# Nanobody variants against a Micromonospora BON domain protein

The target is a BON domain-containing protein from Micromonospora.

Target sequence: MIPPWPPPDENPGPFESSPTPPTDDEIRIAAGVARRLDGNQLTRRQRITVEVQNRVVILDGTVDTPDVRLTAGELAWGMPGVADVCNALRVANRQRPRR

Starting nanobody, numbered sequentially along the chain: QVQLQESGGGLVQAGGSLRLSCAASGRTDSIYIMGWYRQAPGKEREFVATIYRTGSTNYADSVKGRFTISRDNAKNTVYLQMNSLKPEDTAVYYCAAFRPSTRYRVRSLLDSIDYWGQGTQVTVSS

All structures and binding effects here are computed rather than measured, and they may be mistaken.

## CDR3 and the target helix

The first mutant changes Ile113 to Phe in CDR3 of the starting nanobody, our initial template. The isoleucine has no lasting contact with the target. The modelled interface deteriorates, and the mutant cannot be placed on the target with confidence, so there are no contacts to explain why.

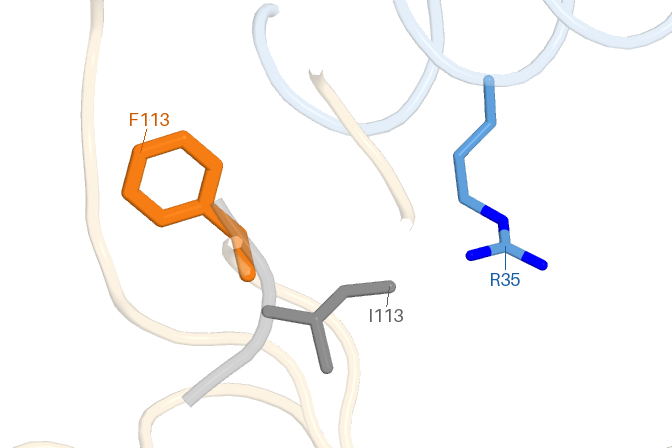
Ile113 to Phe near target Arg35, with the old side chain gray, the new one orange and the target blue. Throughout, dashed lines are the polar contacts of just the one model drawn; the text counts only contacts that most of the models share.

Next comes Tyr104 to Asn, also in CDR3. The ring lies on Ala30, Ala31 and Ala34 of the target helix, while its backbone hydrogen-bonds to that of Val50 in a target strand. The modelled interface deteriorates sharply, leaving no reliable binding pose. A short polar amide is probably a poor cover for the nonpolar alanine patch.

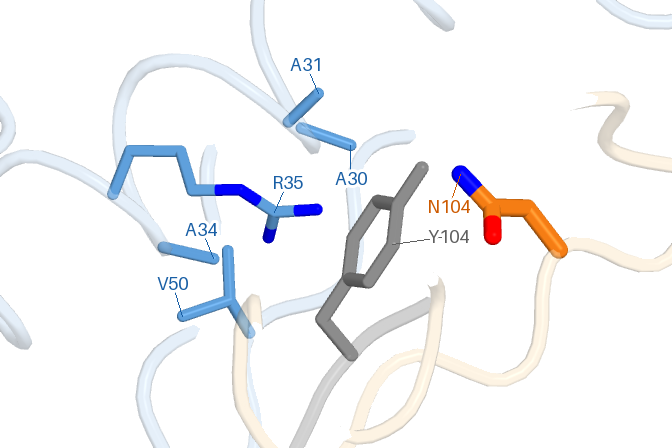
Tyr104 to Asn, laid onto the template's pose, with target Ala30, Ala31, Ala34, Arg35 and Val50.

## CDR2 and the helix arginines

In CDR2, Asn58 to Glu replaces a residue that only grazes target Gly32. The modelled interface improves greatly, and this mutant becomes the template. Glu58 forms salt bridges with target Arg35 and Arg36 and rests against Met79, so the likely gain is an acid that reaches a basic stretch of helix.

Elsewhere, binder Glu44 and Arg53 gain salt bridges to target Arg44 and Asp24, respectively. Binder Tyr37 loses its hydrogen bond to target Arg35, and binder Thr102 its contact with Ile27.

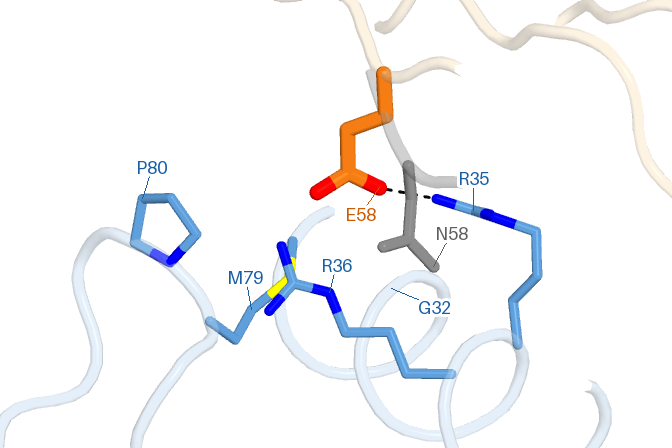
Asn58 to Glu with target Gly32, Arg35, Arg36, Met79 and Pro80.

## CDR3 along the target strand

Arg103 to Asn shortens a CDR3 side chain that lies across target Thr49 and Glu51. The modelled interface is essentially unchanged, and the template keeps arginine. Asparagine merely brushes the strand and target Ala30, while binder Thr102 regains Ile27. The long side chain's packing seems to be dispensable.

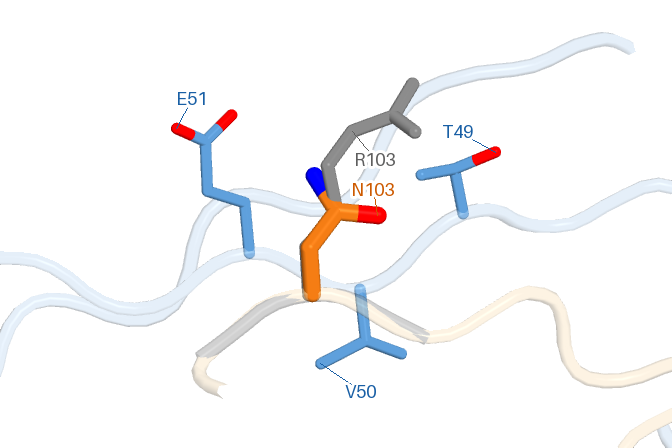
Arg103 to Asn with target Thr49, Val50 and Glu51.

Next door, Thr102 to Tyr alters a residue that touches target Pro22 and Glu26 and pairs its backbone with Val52. Here the modelled interface deteriorates badly. Tyrosine keeps the backbone bond and Pro22, but leaves Glu26 for target Phe15 and Glu16. Accommodating the ring against this proline-rich stretch may be costly, though the contacts do not settle it.

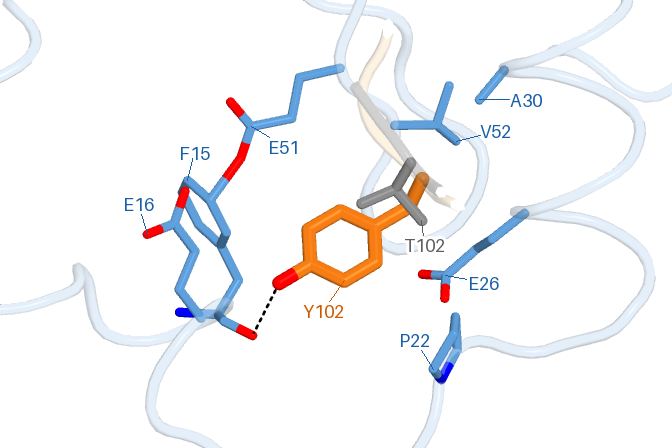
Thr102 to Tyr with target Phe15, Glu16, Pro22, Glu26 and Val52.

## CDR2 at the start of the helix

The binder's Tyr52 leans on target Arg28 and hydrogen-bonds to Arg35. With Tyr52 to Arg, the modelled interface deteriorates markedly. The arginine stays on Arg28 and pairs with target Asp24, but binder Arg53 loses its own bridge to that aspartate, and Glu58 loses target Arg36. Binder Arg103 does gain a bridge to Glu51. Most likely the added positive charge competes with Arg53 and sits poorly beside Arg28.

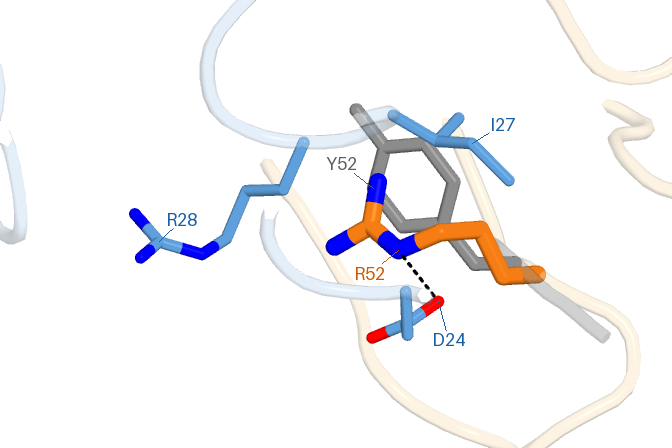
Tyr52 to Arg, with the template laid onto the new pose, beside target Asp24, Ile27 and Arg28.

## CDR3 and the basic loop

Arg107 to Gln removes a charge from CDR3 where it skims Arg44, Arg45 and Gln46 of a target loop. The modelled interface improves, and Gln107 joins Glu58 in the template. Glutamine settles against Arg45, plausibly because a neutral side chain can approach this arginine-rich loop without repulsion.

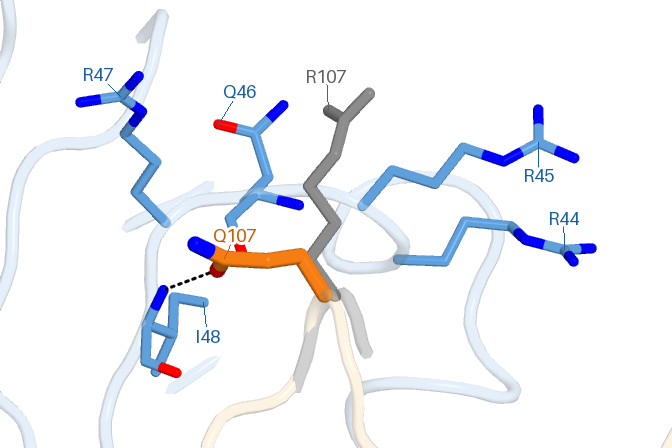
Arg107 to Gln with target Arg44, Arg45, Gln46, Arg47 and Ile48.

Gln107 to Pro then replaces the glutamine resting on target Arg45. A large deterioration of the modelled interface follows. Proline makes only glancing contact with target Asp38 and the loop, and the neighbouring binder Val106 gives up packing on Ile48 while gaining Ala34. Proline is neutral too, so its constrained backbone is the likelier problem.

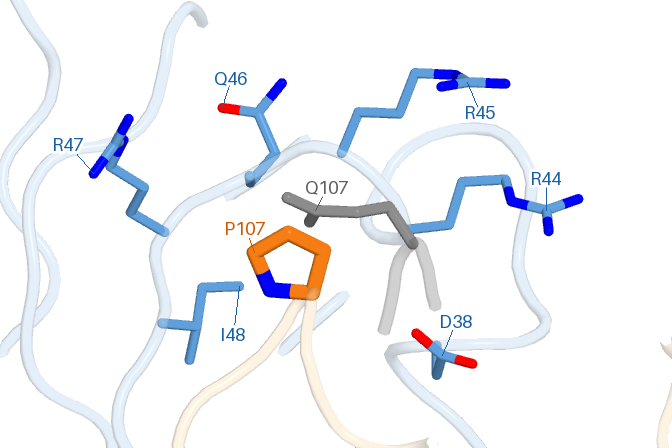
Gln107 to Pro with target Asp38 and Arg44 through Ile48.

## CDR3 from one end of the helix to the other

Binder Ser101 sits just within reach of target Ile27 and Ala30. On changing Ser101 to Trp, the modelled interface deteriorates severely. Tryptophan touches the same residues just as faintly, so the contacts offer no explanation. Its bulk may disturb the shape of CDR3.

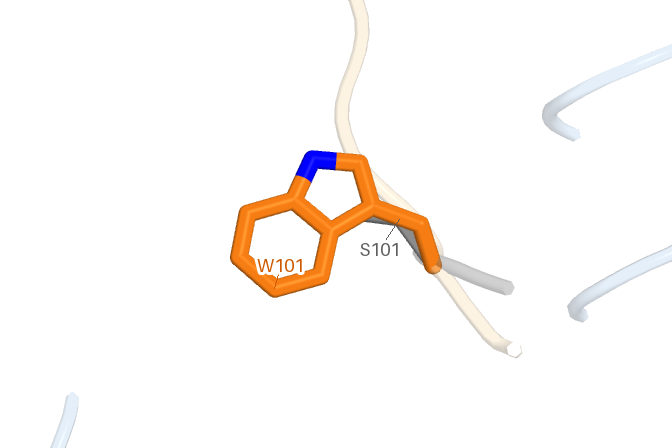
Ser101 to Trp, with no target residue close enough to be drawn.

Pro100 to Arg exchanges a CDR3 residue that sits against target Ile27. The modelled interface deteriorates, although arginine keeps that contact and binder Ile33 and Thr102 now touch Ile27 as well. Proline may be valuable for stiffening the loop while offering a compact nonpolar surface.

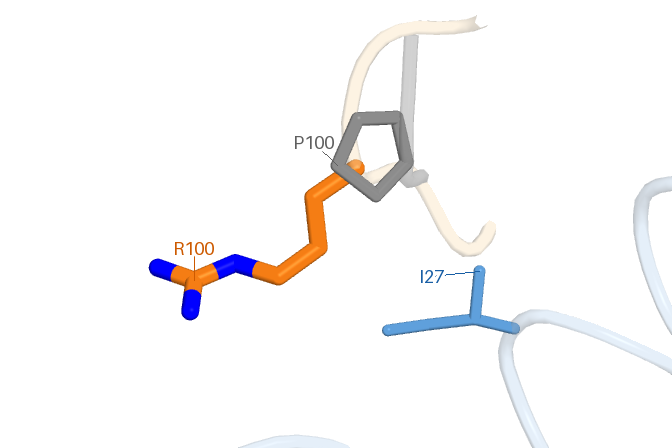
Pro100 to Arg with target Ile27.

At the far end of the helix, Leu109 to Ala trims a binder side chain nestled against target Ala34, Arg35 and Asp38. The modelled interface deteriorates steeply. Alanine makes only a backbone hydrogen bond to Asp38; binder Val106 picks up Ala34, and Gln107 loses target Arg45. Leucine's bulk probably covers the helix and steadies this part of CDR3.

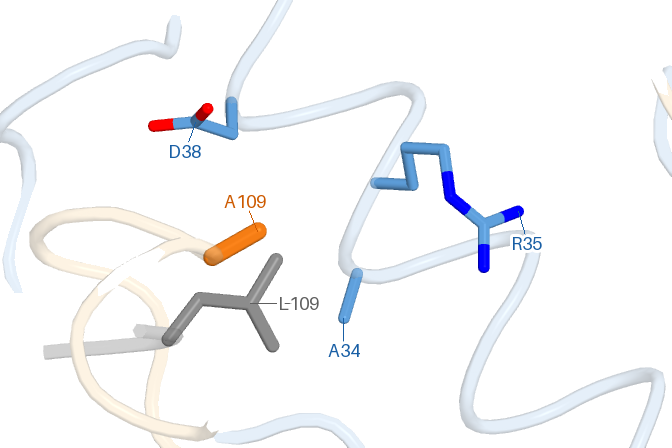
Leu109 to Ala with target Ala34, Arg35 and Asp38.

Thr102 to Asp returns to the binder position that touches target Pro22 and Glu26 and bonds to the Val52 backbone. This makes the modelled interface deteriorate. Pro22 and the backbone bond are retained, and binder Ile33 gains Ile27, but the carboxylate lies close to target Glu26 and Glu51. Charge repulsion is the likely cost.

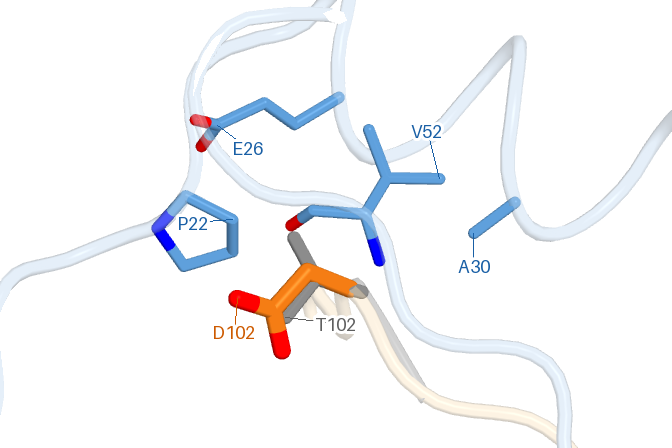
Thr102 to Asp with target Pro22, Glu26, Ala30 and Val52.

## Around target Arg35

In the template, Glu58 forms a salt bridge with target Arg36 and touches Met79. With Glu58 to Trp, the modelled interface deteriorates greatly. The indole spreads over target Gly32, Arg35, Arg36 and Met79, but the salt bridge is gone. This suggests that complementary charge matters more here than covered surface.

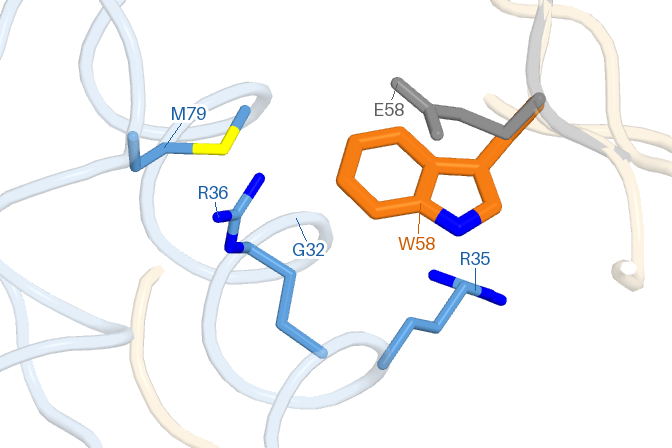
Glu58 to Trp, with the template laid onto the new pose, beside target Gly32, Arg35, Arg36 and Met79.

Phe98 to Met changes a CDR3 residue in only marginal contact with target Arg35. The modelled interface improves, so Met98 is carried forward with Glu58 and Gln107. Methionine makes similarly faint contact, now with target Ala31, which does not account for the gain. A flexible side chain may simply fit better at the base of the loop.

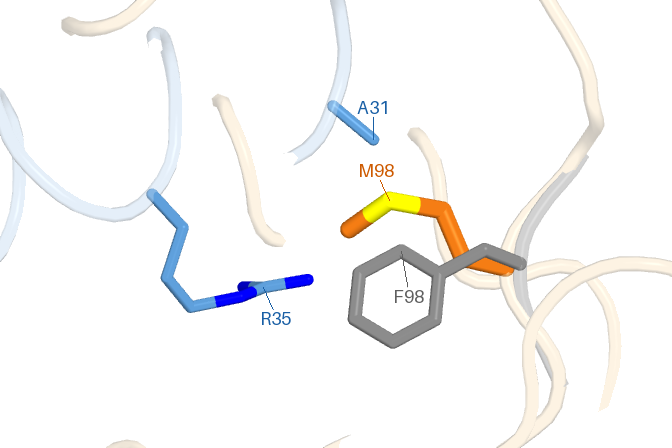
Phe98 to Met, with the previous template laid onto the new pose, beside target Ala31 and Arg35.

## Around target Ile27

Pro100 to Trp puts a large aromatic where the binder's proline meets target Ile27. The modelled interface deteriorates. Tryptophan reaches both Ile27 and Pro22, and binder Thr50 and Tyr52 gain contacts with target Arg35, but Glu58 loses Arg36 and Met79. As with arginine here, extra contact apparently fails to make up for proline's shape.

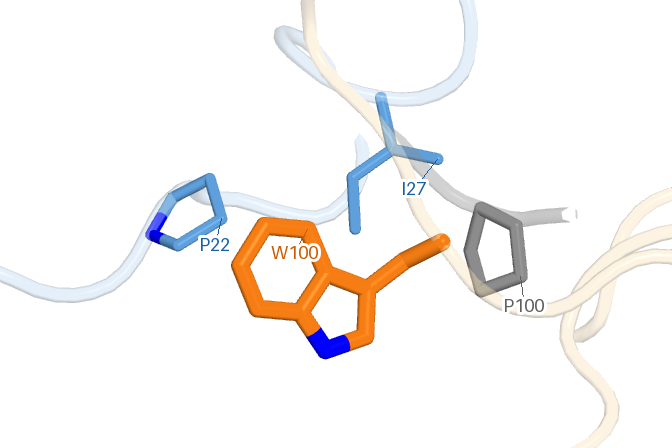
Pro100 to Trp with target Pro22 and Ile27.

In CDR1, Tyr32 to His shrinks a ring that lies against target Asp24 and Ile27. The modelled interface holds about level, and the template stays. Histidine keeps Ile27 but not Asp24, while binder Thr50 and Tyr52 again engage target Arg35. A smaller ring on Ile27 appears sufficient.

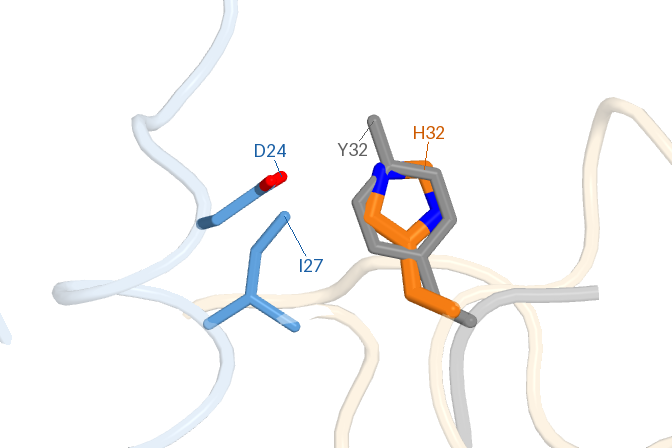
Tyr32 to His with target Asp24 and Ile27.

## The helix face and the strand edge

Tyr52 to Phe removes the hydroxyl from a binder residue that, in this template, rests on target Arg28 and hydrogen-bonds to the Gly32 backbone. There is little change in the modelled interface, and tyrosine is retained. Phenylalanine loses the hydrogen bond but lies against Arg28 and Ala31. Together with the arginine mutant, this suggests that the ring matters more than its hydroxyl.

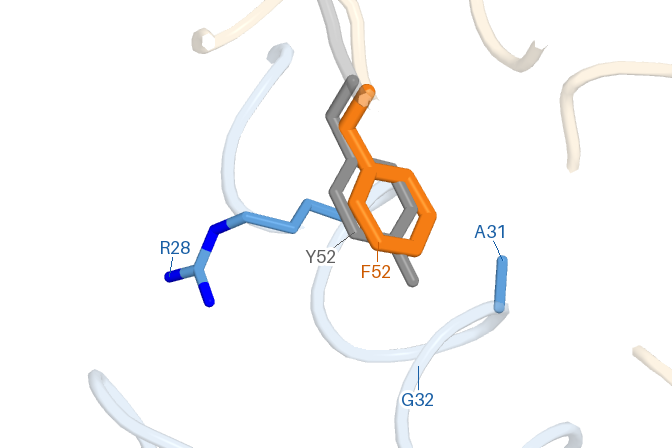
Tyr52 to Phe with target Arg28, Ala31 and Gly32.

Tyr104 to Leu replaces the binder's ring over target Ala30, Ala31 and Ala34, at the position whose backbone pairs with Val50. The modelled interface deteriorates, even though leucine preserves all of these contacts. Nonpolar character seems to maintain the pose, as asparagine could not, but a broad ring probably covers the alanines better.

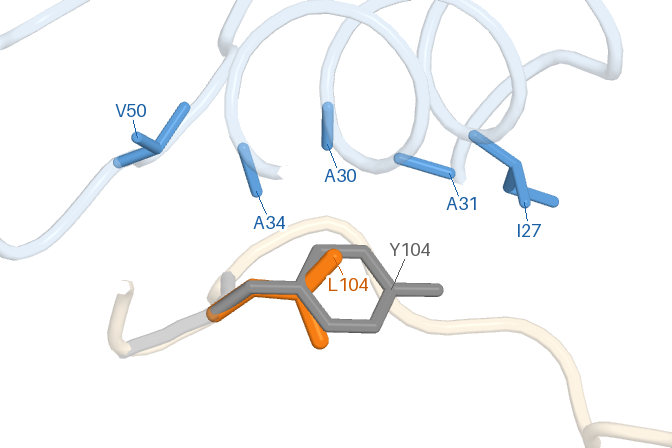
Tyr104 to Leu with target Ile27, Ala30, Ala31, Ala34 and Val50.

Binder Thr102 now touches target Pro22 and keeps its backbone bond to Val52. Thr102 to Arg leaves the modelled interface much as it was, and the substitution is not adopted. Arginine retains both contacts and adds packing on target Ser18, hydrogen bonds to the Thr20 and Pro21 backbone, and a salt bridge with Glu26. Binder Thr50 and Tyr52 gain target Arg35, but Glu58 loses its bridge to Arg36, so gains and losses may cancel.

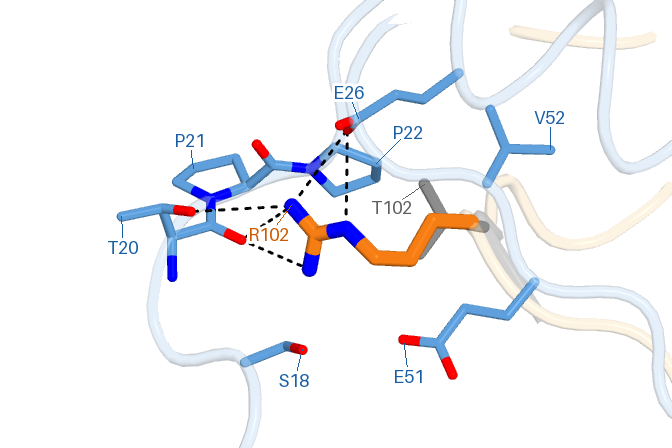
Thr102 to Arg with target Ser18, Thr20, Pro21, Pro22, Glu26 and Val52.

## The whole interface

The best design of the series combines Asn58 to Glu, Phe98 to Met and Arg107 to Gln. Its modelled interface is greatly improved over the start and is predicted with confidence.

Final nanobody: QVQLQESGGGLVQAGGSLRLSCAASGRTDSIYIMGWYRQAPGKEREFVATIYRTGSTEYADSVKGRFTISRDNAKNTVYLQMNSLKPEDTAVYYCAAMRPSTRYRVQSLLDSIDYWGQGTQVTVSS

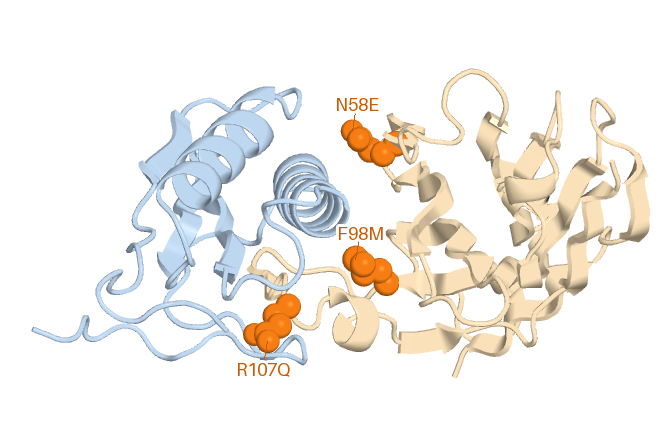
The final complex, with the target pale blue, the binder pale orange and the side chains that differ from the start as orange spheres.

The predictions favor a CDR3 that pairs with the target strand while covering the adjacent helix. The backbones of binder residues 102, 104 and 106 bond to target Val52, Val50 and Ile48, respectively. Over the helix, the preferred side chains are an aromatic at 104, a leucine at 109 and a compact proline at 100, with serine at 101 and methionine at 98 perhaps supporting the loop. Outside CDR3, rings at binder positions 32 and 52 suit target Ile27 and Arg28, and neither appears to need its hydroxyl.

For charge, the predictions favor an acid at binder position 58, facing target Arg35 and Arg36, and a neutral glutamine at 107, beside the basic loop. Position 103 tolerates asparagine, and 102 accepts threonine or arginine. They disfavor aspartate or tyrosine at 102, arginine at 52, proline at 107, smaller side chains at 104 and 109, and bulky replacements at 58, 100, 101 and 113, even where those touch more of the target.